Designing a minibinder against a DUF2795 domain-containing protein

Target, a DUF2795 domain-containing protein: MAMTYNLDNVIDGLSYPASGNDIIKALEDRNFPEDFMNEFKPMIKEKNFNSADDLHGWLSDNLTTHMAGLLGGATVHDLITRAKKTA

Starting binder: SIEEEVARLLLIQIEAIKTGDLEAFKNASEELKKLMSSKLSPKEKKKYNSFVIIAEEIIRRKRRLLEKKKKN

All structures and binding outcomes here are computer predictions, not measurements.

Problem: Binder I53 rests against target Y5, and binder L65 grazes target H56. Is I53→F/L65→K bad news for predicted binding?

Solution: Yes, predicted binding suffers, so the starting design remains the current lead. F53 keeps target Y5, but binder I54 loses it, perhaps crowded by the ring. K65 only brushes target D53.

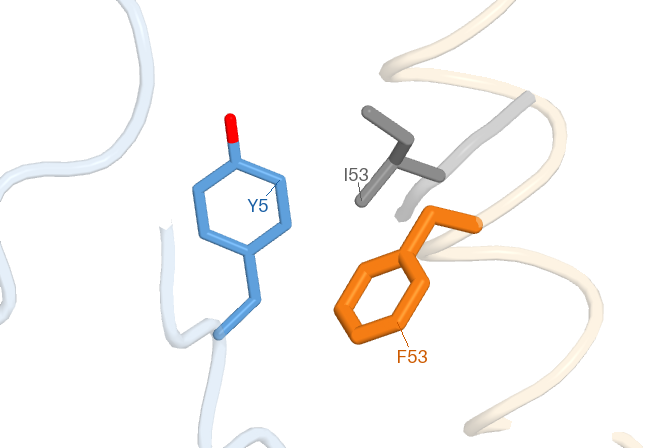
I53→F beside target Y5, with the old side chain gray, the new one orange and the target blue. The close-ups each come from a single predicted structure, whose polar contacts are dashed; the description keeps to bonds found in a majority of the models.

Problem: Binder I54 meets target Y5, F32 and F36, while I58 meets target L7, L59 and S60. Does I54→E/I58→F lose or gain predicted affinity?

Solution: It loses heavily, and no reliable pose emerges. Burying a charge among aromatics is probably costly, and phenylalanine may be too bulky.

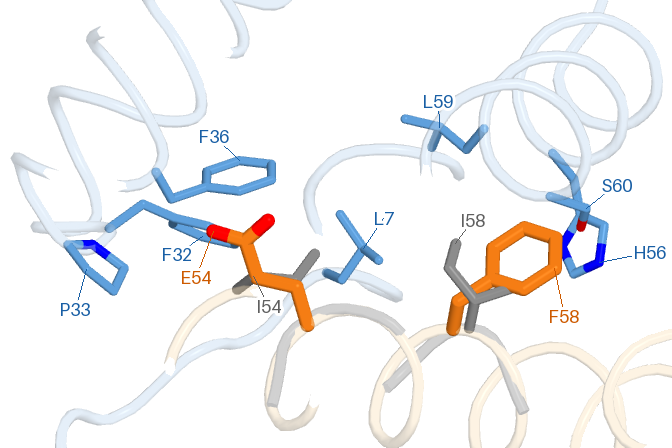
I54→E/I58→F laid onto the earlier pose, near target L7, F32, F36 and L59.

Problem: Binder K47 salt-bridges target E39 and touches target L70; I58 sits against target leucines. Does K47→Q/I58→R improve modelled recognition?

Solution: No, modelled recognition collapses, leaving no trustworthy pose. Arginine likely suits those greasy leucines poorly, though neither swap is tested alone.

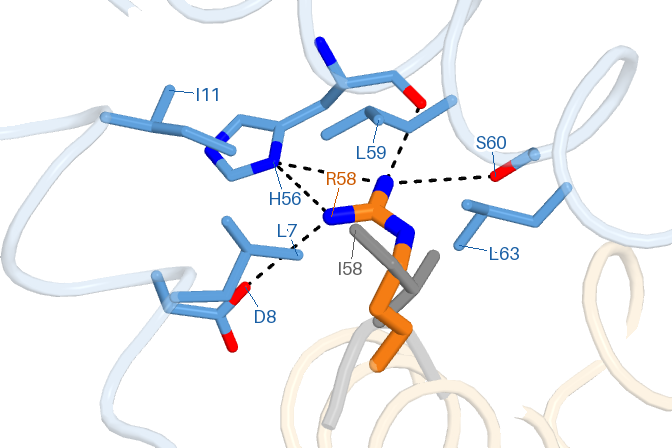
I58→R among target L7, L59 and S60.

Problem: Binder E44 has no steady partner, I53 touches target Y5, and K62 grazes target H56. What does E44→K/I53→F/K62→Q do to predicted affinity?

Solution: It leaves it about level, and the lead stays. Q62 hydrogen-bonds to target H56, K44 brushes target L70, and F53 keeps target Y5, apparently adding little overall.

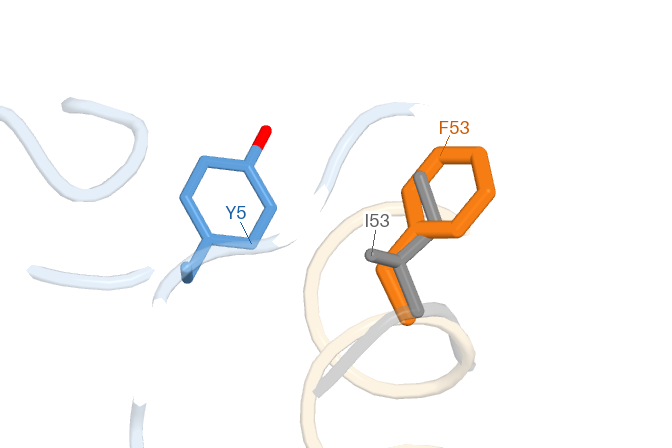
I53→F next to target Y5.

Problem: Binder K46 pairs with target D35, and I54 sits among the target's aromatics. Is K46→H/I54→E bad news for computed binding?

Solution: Yes, computed binding plummets, with no dependable pose. Both candidates carrying E54 fare this way, which casts suspicion on that charge, though removing the lysine may also hurt.

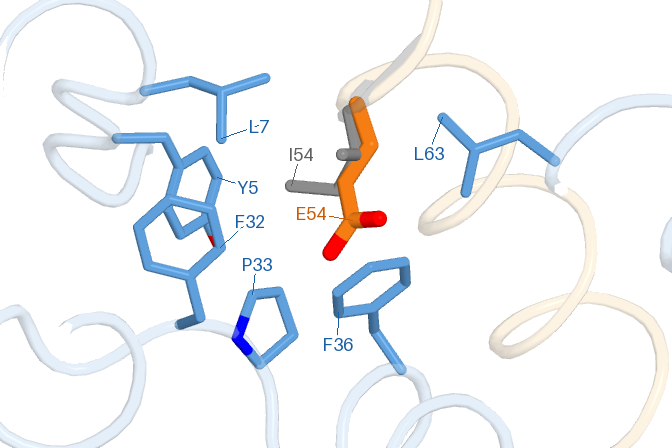
I54→E laid onto the earlier pose, near target Y5, F32 and F36.

Problem: Binder I14 touches target T64, and F51 nestles among target F36, E39, L63, H66 and M67. Binder R61 salt-bridges target D8 and D12, and L65 skims target H56. Does predicted affinity fall or rise with I14→Y/F51→T/R61→N/L65→T?

Solution: It falls. Y14 reaches more of the target, but T51 retains only target L63 and M67. N61 trades both salt bridges for a hydrogen bond to target D8, and T65 grazes target D12. Lost packing and charge pairing probably outweigh the gains.

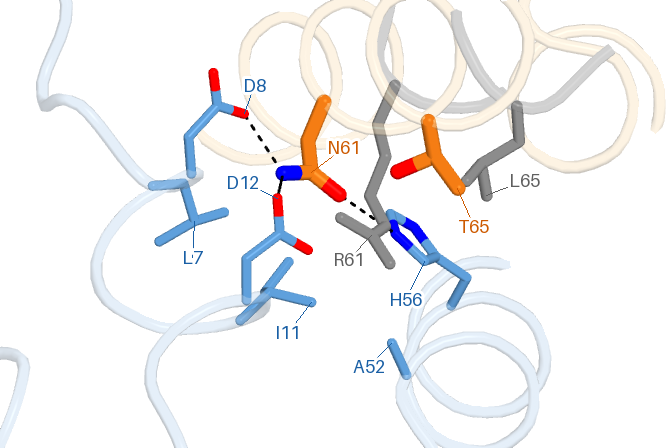
R61→N/L65→T near target D8, D12 and H56.

Problem: Binder K47 pairs with target E39, and Y48 leans on target L71. Does K47→I/Y48→F bring better predicted recognition?

Solution: No, it is essentially unaffected, so the lead stands. I47 lies against target D35, E39 and L70, while F48 adds target M67. Extra packing may offset the missing salt bridge.

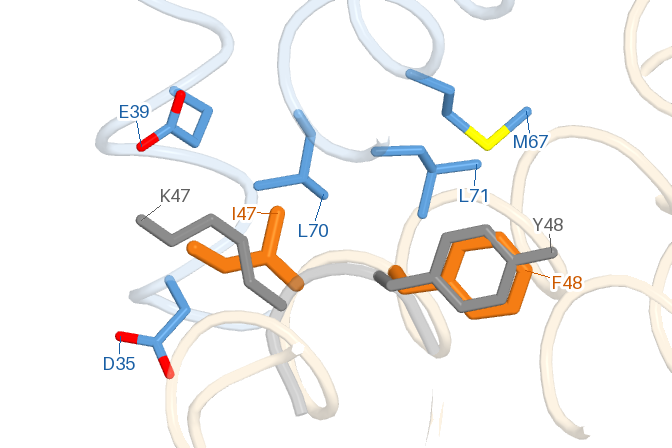
K47→I/Y48→F near target E39, M67, L70 and L71.

Problem: Binder V6 touches target V76, and R61 bridges target D8 and D12. What does V6→W/R61→N do to modelled affinity?

Solution: It lowers it sharply. W6 adds target G72, while N61 again hydrogen-bonds to target D8 without either salt bridge. That acidic patch probably wants a positive charge, though tryptophan may share the blame.

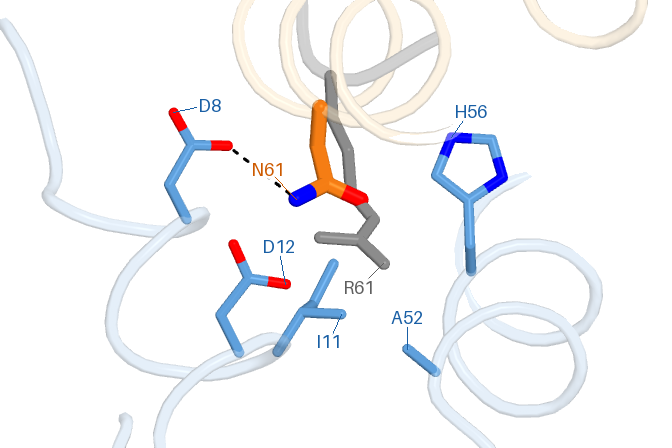
R61→N beside target D8, I11, D12 and H56.

Problem: Binder I53, E57 and L65 meet target Y5, L7 and, faintly, H56, respectively. Does I53→F/E57→Q/L65→K spell trouble for predicted binding?

Solution: No, the prediction is neutral, and the lead is unchanged. Q57 hydrogen-bonds to the backbone of target Y5 and L7, and K65 salt-bridges target D53. Only Q57 separates this candidate from the first, so it seems to help, perhaps because its amide can both donate and accept hydrogen bonds.

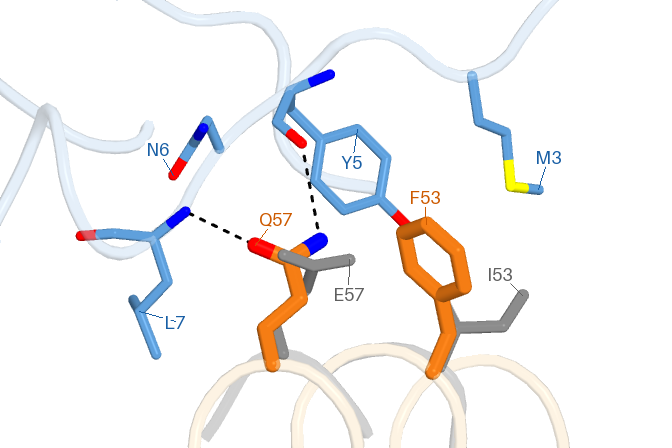
E57→Q/I53→F along target Y5, N6 and L7.

Problem: Binder E44 lacks a steady contact, I53 touches target Y5, and I54 meets target Y5, F32 and F36. Does E44→K/I53→F/I54→V lose or gain computed affinity?

Solution: Neither, so the lead holds. K44 skims target L70, F53 shifts to target M3, and V54 exchanges target Y5 for L63. Unlike glutamate, valine preserves the hydrophobic character this spot seems to need.

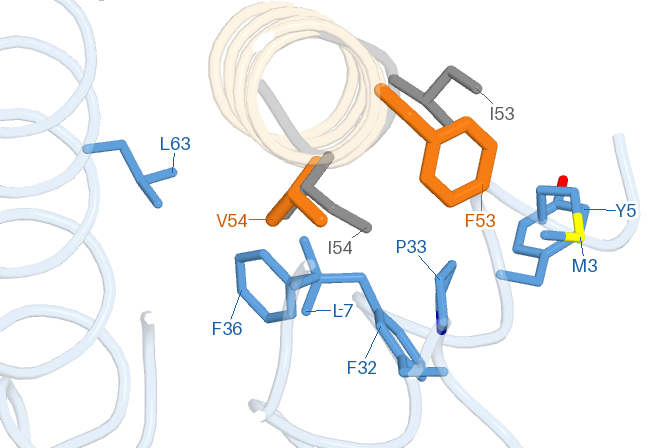
I54→V/I53→F near target M3, F32, F36 and L63.

Problem: Binder E3 touches target T75, I17 meets target S60 and T64, I54 faces the aromatics, and E57 touches target L7. Does E3→P/I17→V/I54→V/E57→Q improve predicted recognition?

Solution: Yes, and this candidate becomes the current lead. P3 grazes target L79, V54 reaches target L63, and V17 and Q57 keep their partners. Binder S50 gains a hydrogen bond to target F36's backbone. Smaller side chains may let the helices settle better, but no single swap earns the credit.

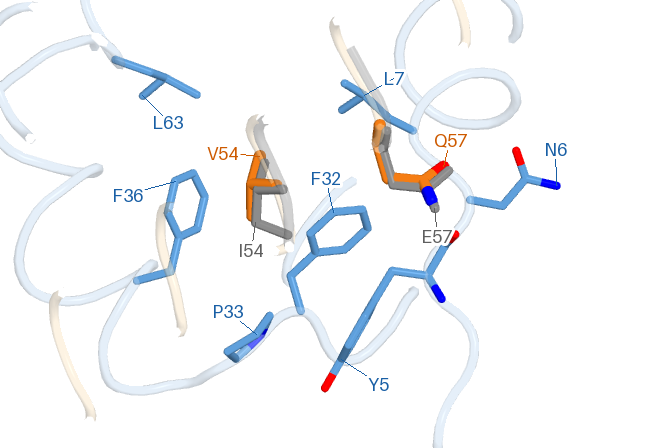
I54→V/E57→Q near target L7, F36 and L63.

Problem: Binder E4 grazes target L79, A7 meets target L79 and I80, L32 touches target L71, and R64 pairs with target D8. What does E4→H/A7→S/L32→F/R64→E do to expected affinity?

Solution: It lowers it. The pose shifts, and H4, S7 and F32 have no lasting contacts. E64 sits near target D8, probably turning attraction into repulsion.

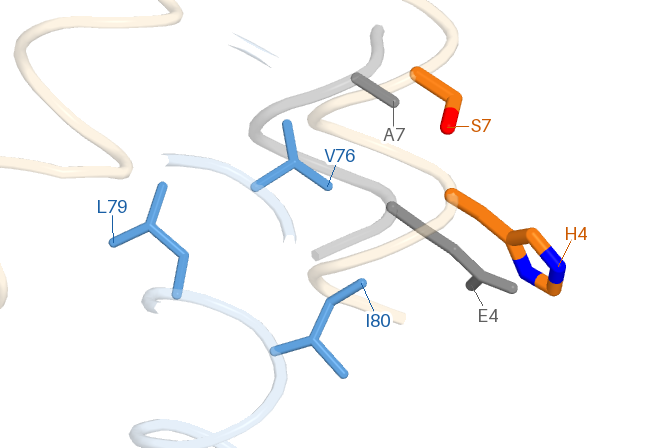
A7→S/E4→H near target V76, L79 and I80.

Problem: Binder K47 bridges target E39, S50 meets target P33 and F36, and I53 touches target Y5. Is K47→I/S50→E/I53→F bad news for modelled binding?

Solution: No, modelled binding rises, and all three swaps join the lead. I47 contacts target D35, E39 and L70, F53 spans target M3 and Y5, and binder Q57 bonds to the target backbone. Together these may outweigh E50's lost hydrogen bond and its closeness to negatively charged target D35.

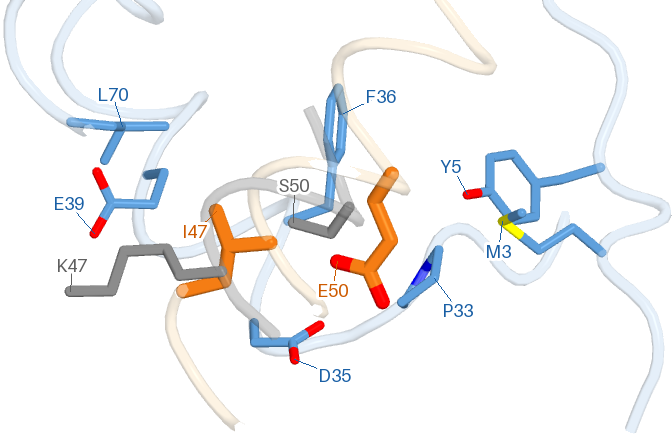
S50→E/K47→I near target P33, D35, F36 and E39.

Problem: Binder A7 meets target L79 and I80, I47 and E50 both lie near target D35, and L65 skims target H56. Does A7→R/I47→V/E50→Y/L65→K lose or gain predicted affinity?

Solution: It loses. V47 keeps its partners, Y50 adds target M3, and K65 pairs with target D53, but R7 has no steady contact. A long, charged side chain may fit poorly where alanine met hydrophobic residues.

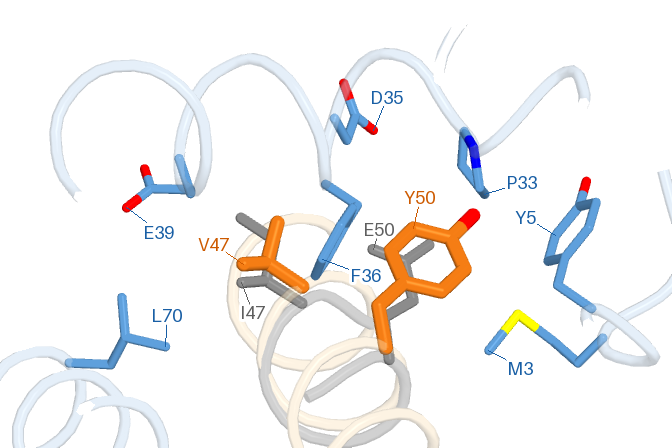
E50→Y/I47→V near target M3, P33, D35 and E39.

Problem: Binder E44 has no stable partner, and V52 only just reaches target M67. Does E44→K/V52→I improve computed recognition?

Solution: Yes, and both swaps carry forward. I52 settles against target M67, plausibly filling a gap with its extra carbon, while K44 brushes target L70. Binder I2 and E4 also pick up target R82, so the cause may be shared.

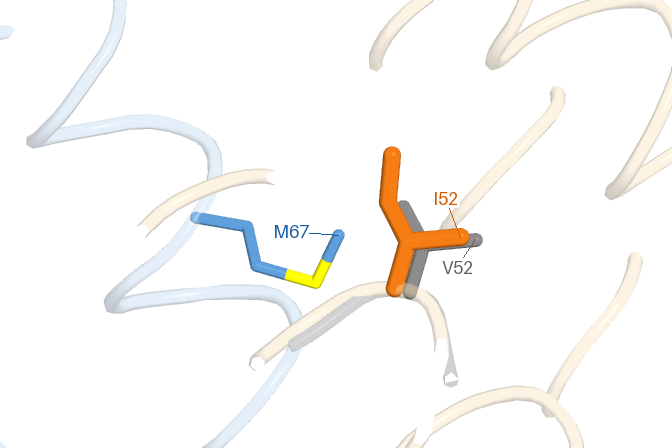
V52→I beside target M67.

Problem: Binder V17 meets target S60 and T64, and L65 grazes target D53 and H56. What does V17→I/L65→K do to predicted affinity?

Solution: It lowers it. I17 keeps the same partners and K65 salt-bridges target D53, so the contacts do not explain the drop.

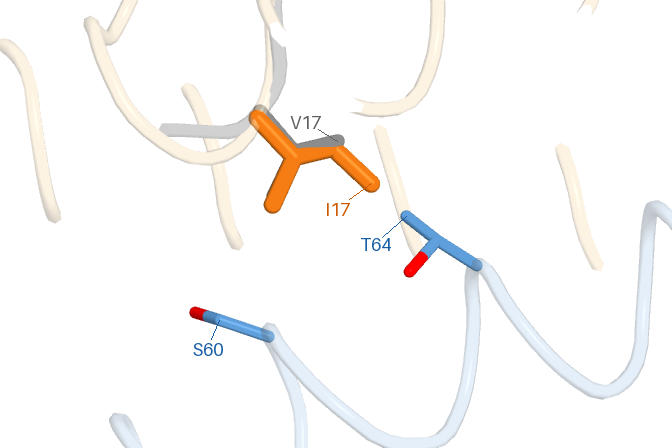
V17→I beside target S60 and T64.

The best design carries E3→P/I17→V/E44→K/K47→I/S50→E/V52→I/I53→F/I54→V/E57→Q and is predicted to bind far better than the start, with a confidently modelled interface.

Final binder: SIPEEVARLLLIQIEAVKTGDLEAFKNASEELKKLMSSKLSPKKKKIYNEFIFVAEQIIRRKRRLLEKKKKN

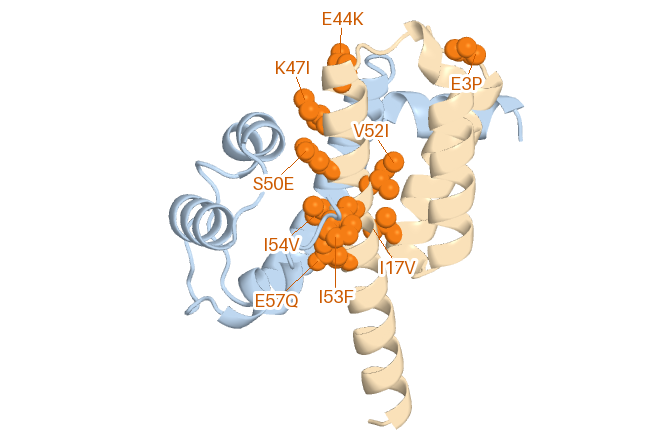
The final complex, with the target pale blue, the binder pale orange and the changed side chains as orange spheres.

The predictions favor a hydrophobic face on the binder's third helix: aromatic F51 against target F36, L63 and M67, isoleucine at 52 against target M67, and branched aliphatic residues at 54 and 58. Around it, they favor glutamine at 57 for the target's backbone and arginines at 61 and 64 for its acidic D8 and D12 patch. Binder I47 and F53 extend the packing, though their benefit appears only in combination.

They argue against charge at binder positions 54 and 58, shrinking F51, removing either arginine, or replacing A7 with something polar, although each of these came with other swaps. Extra salt bridges are no guarantee either: binder K65 repeatedly reaches target D53, yet never appears in a candidate that improves on the lead.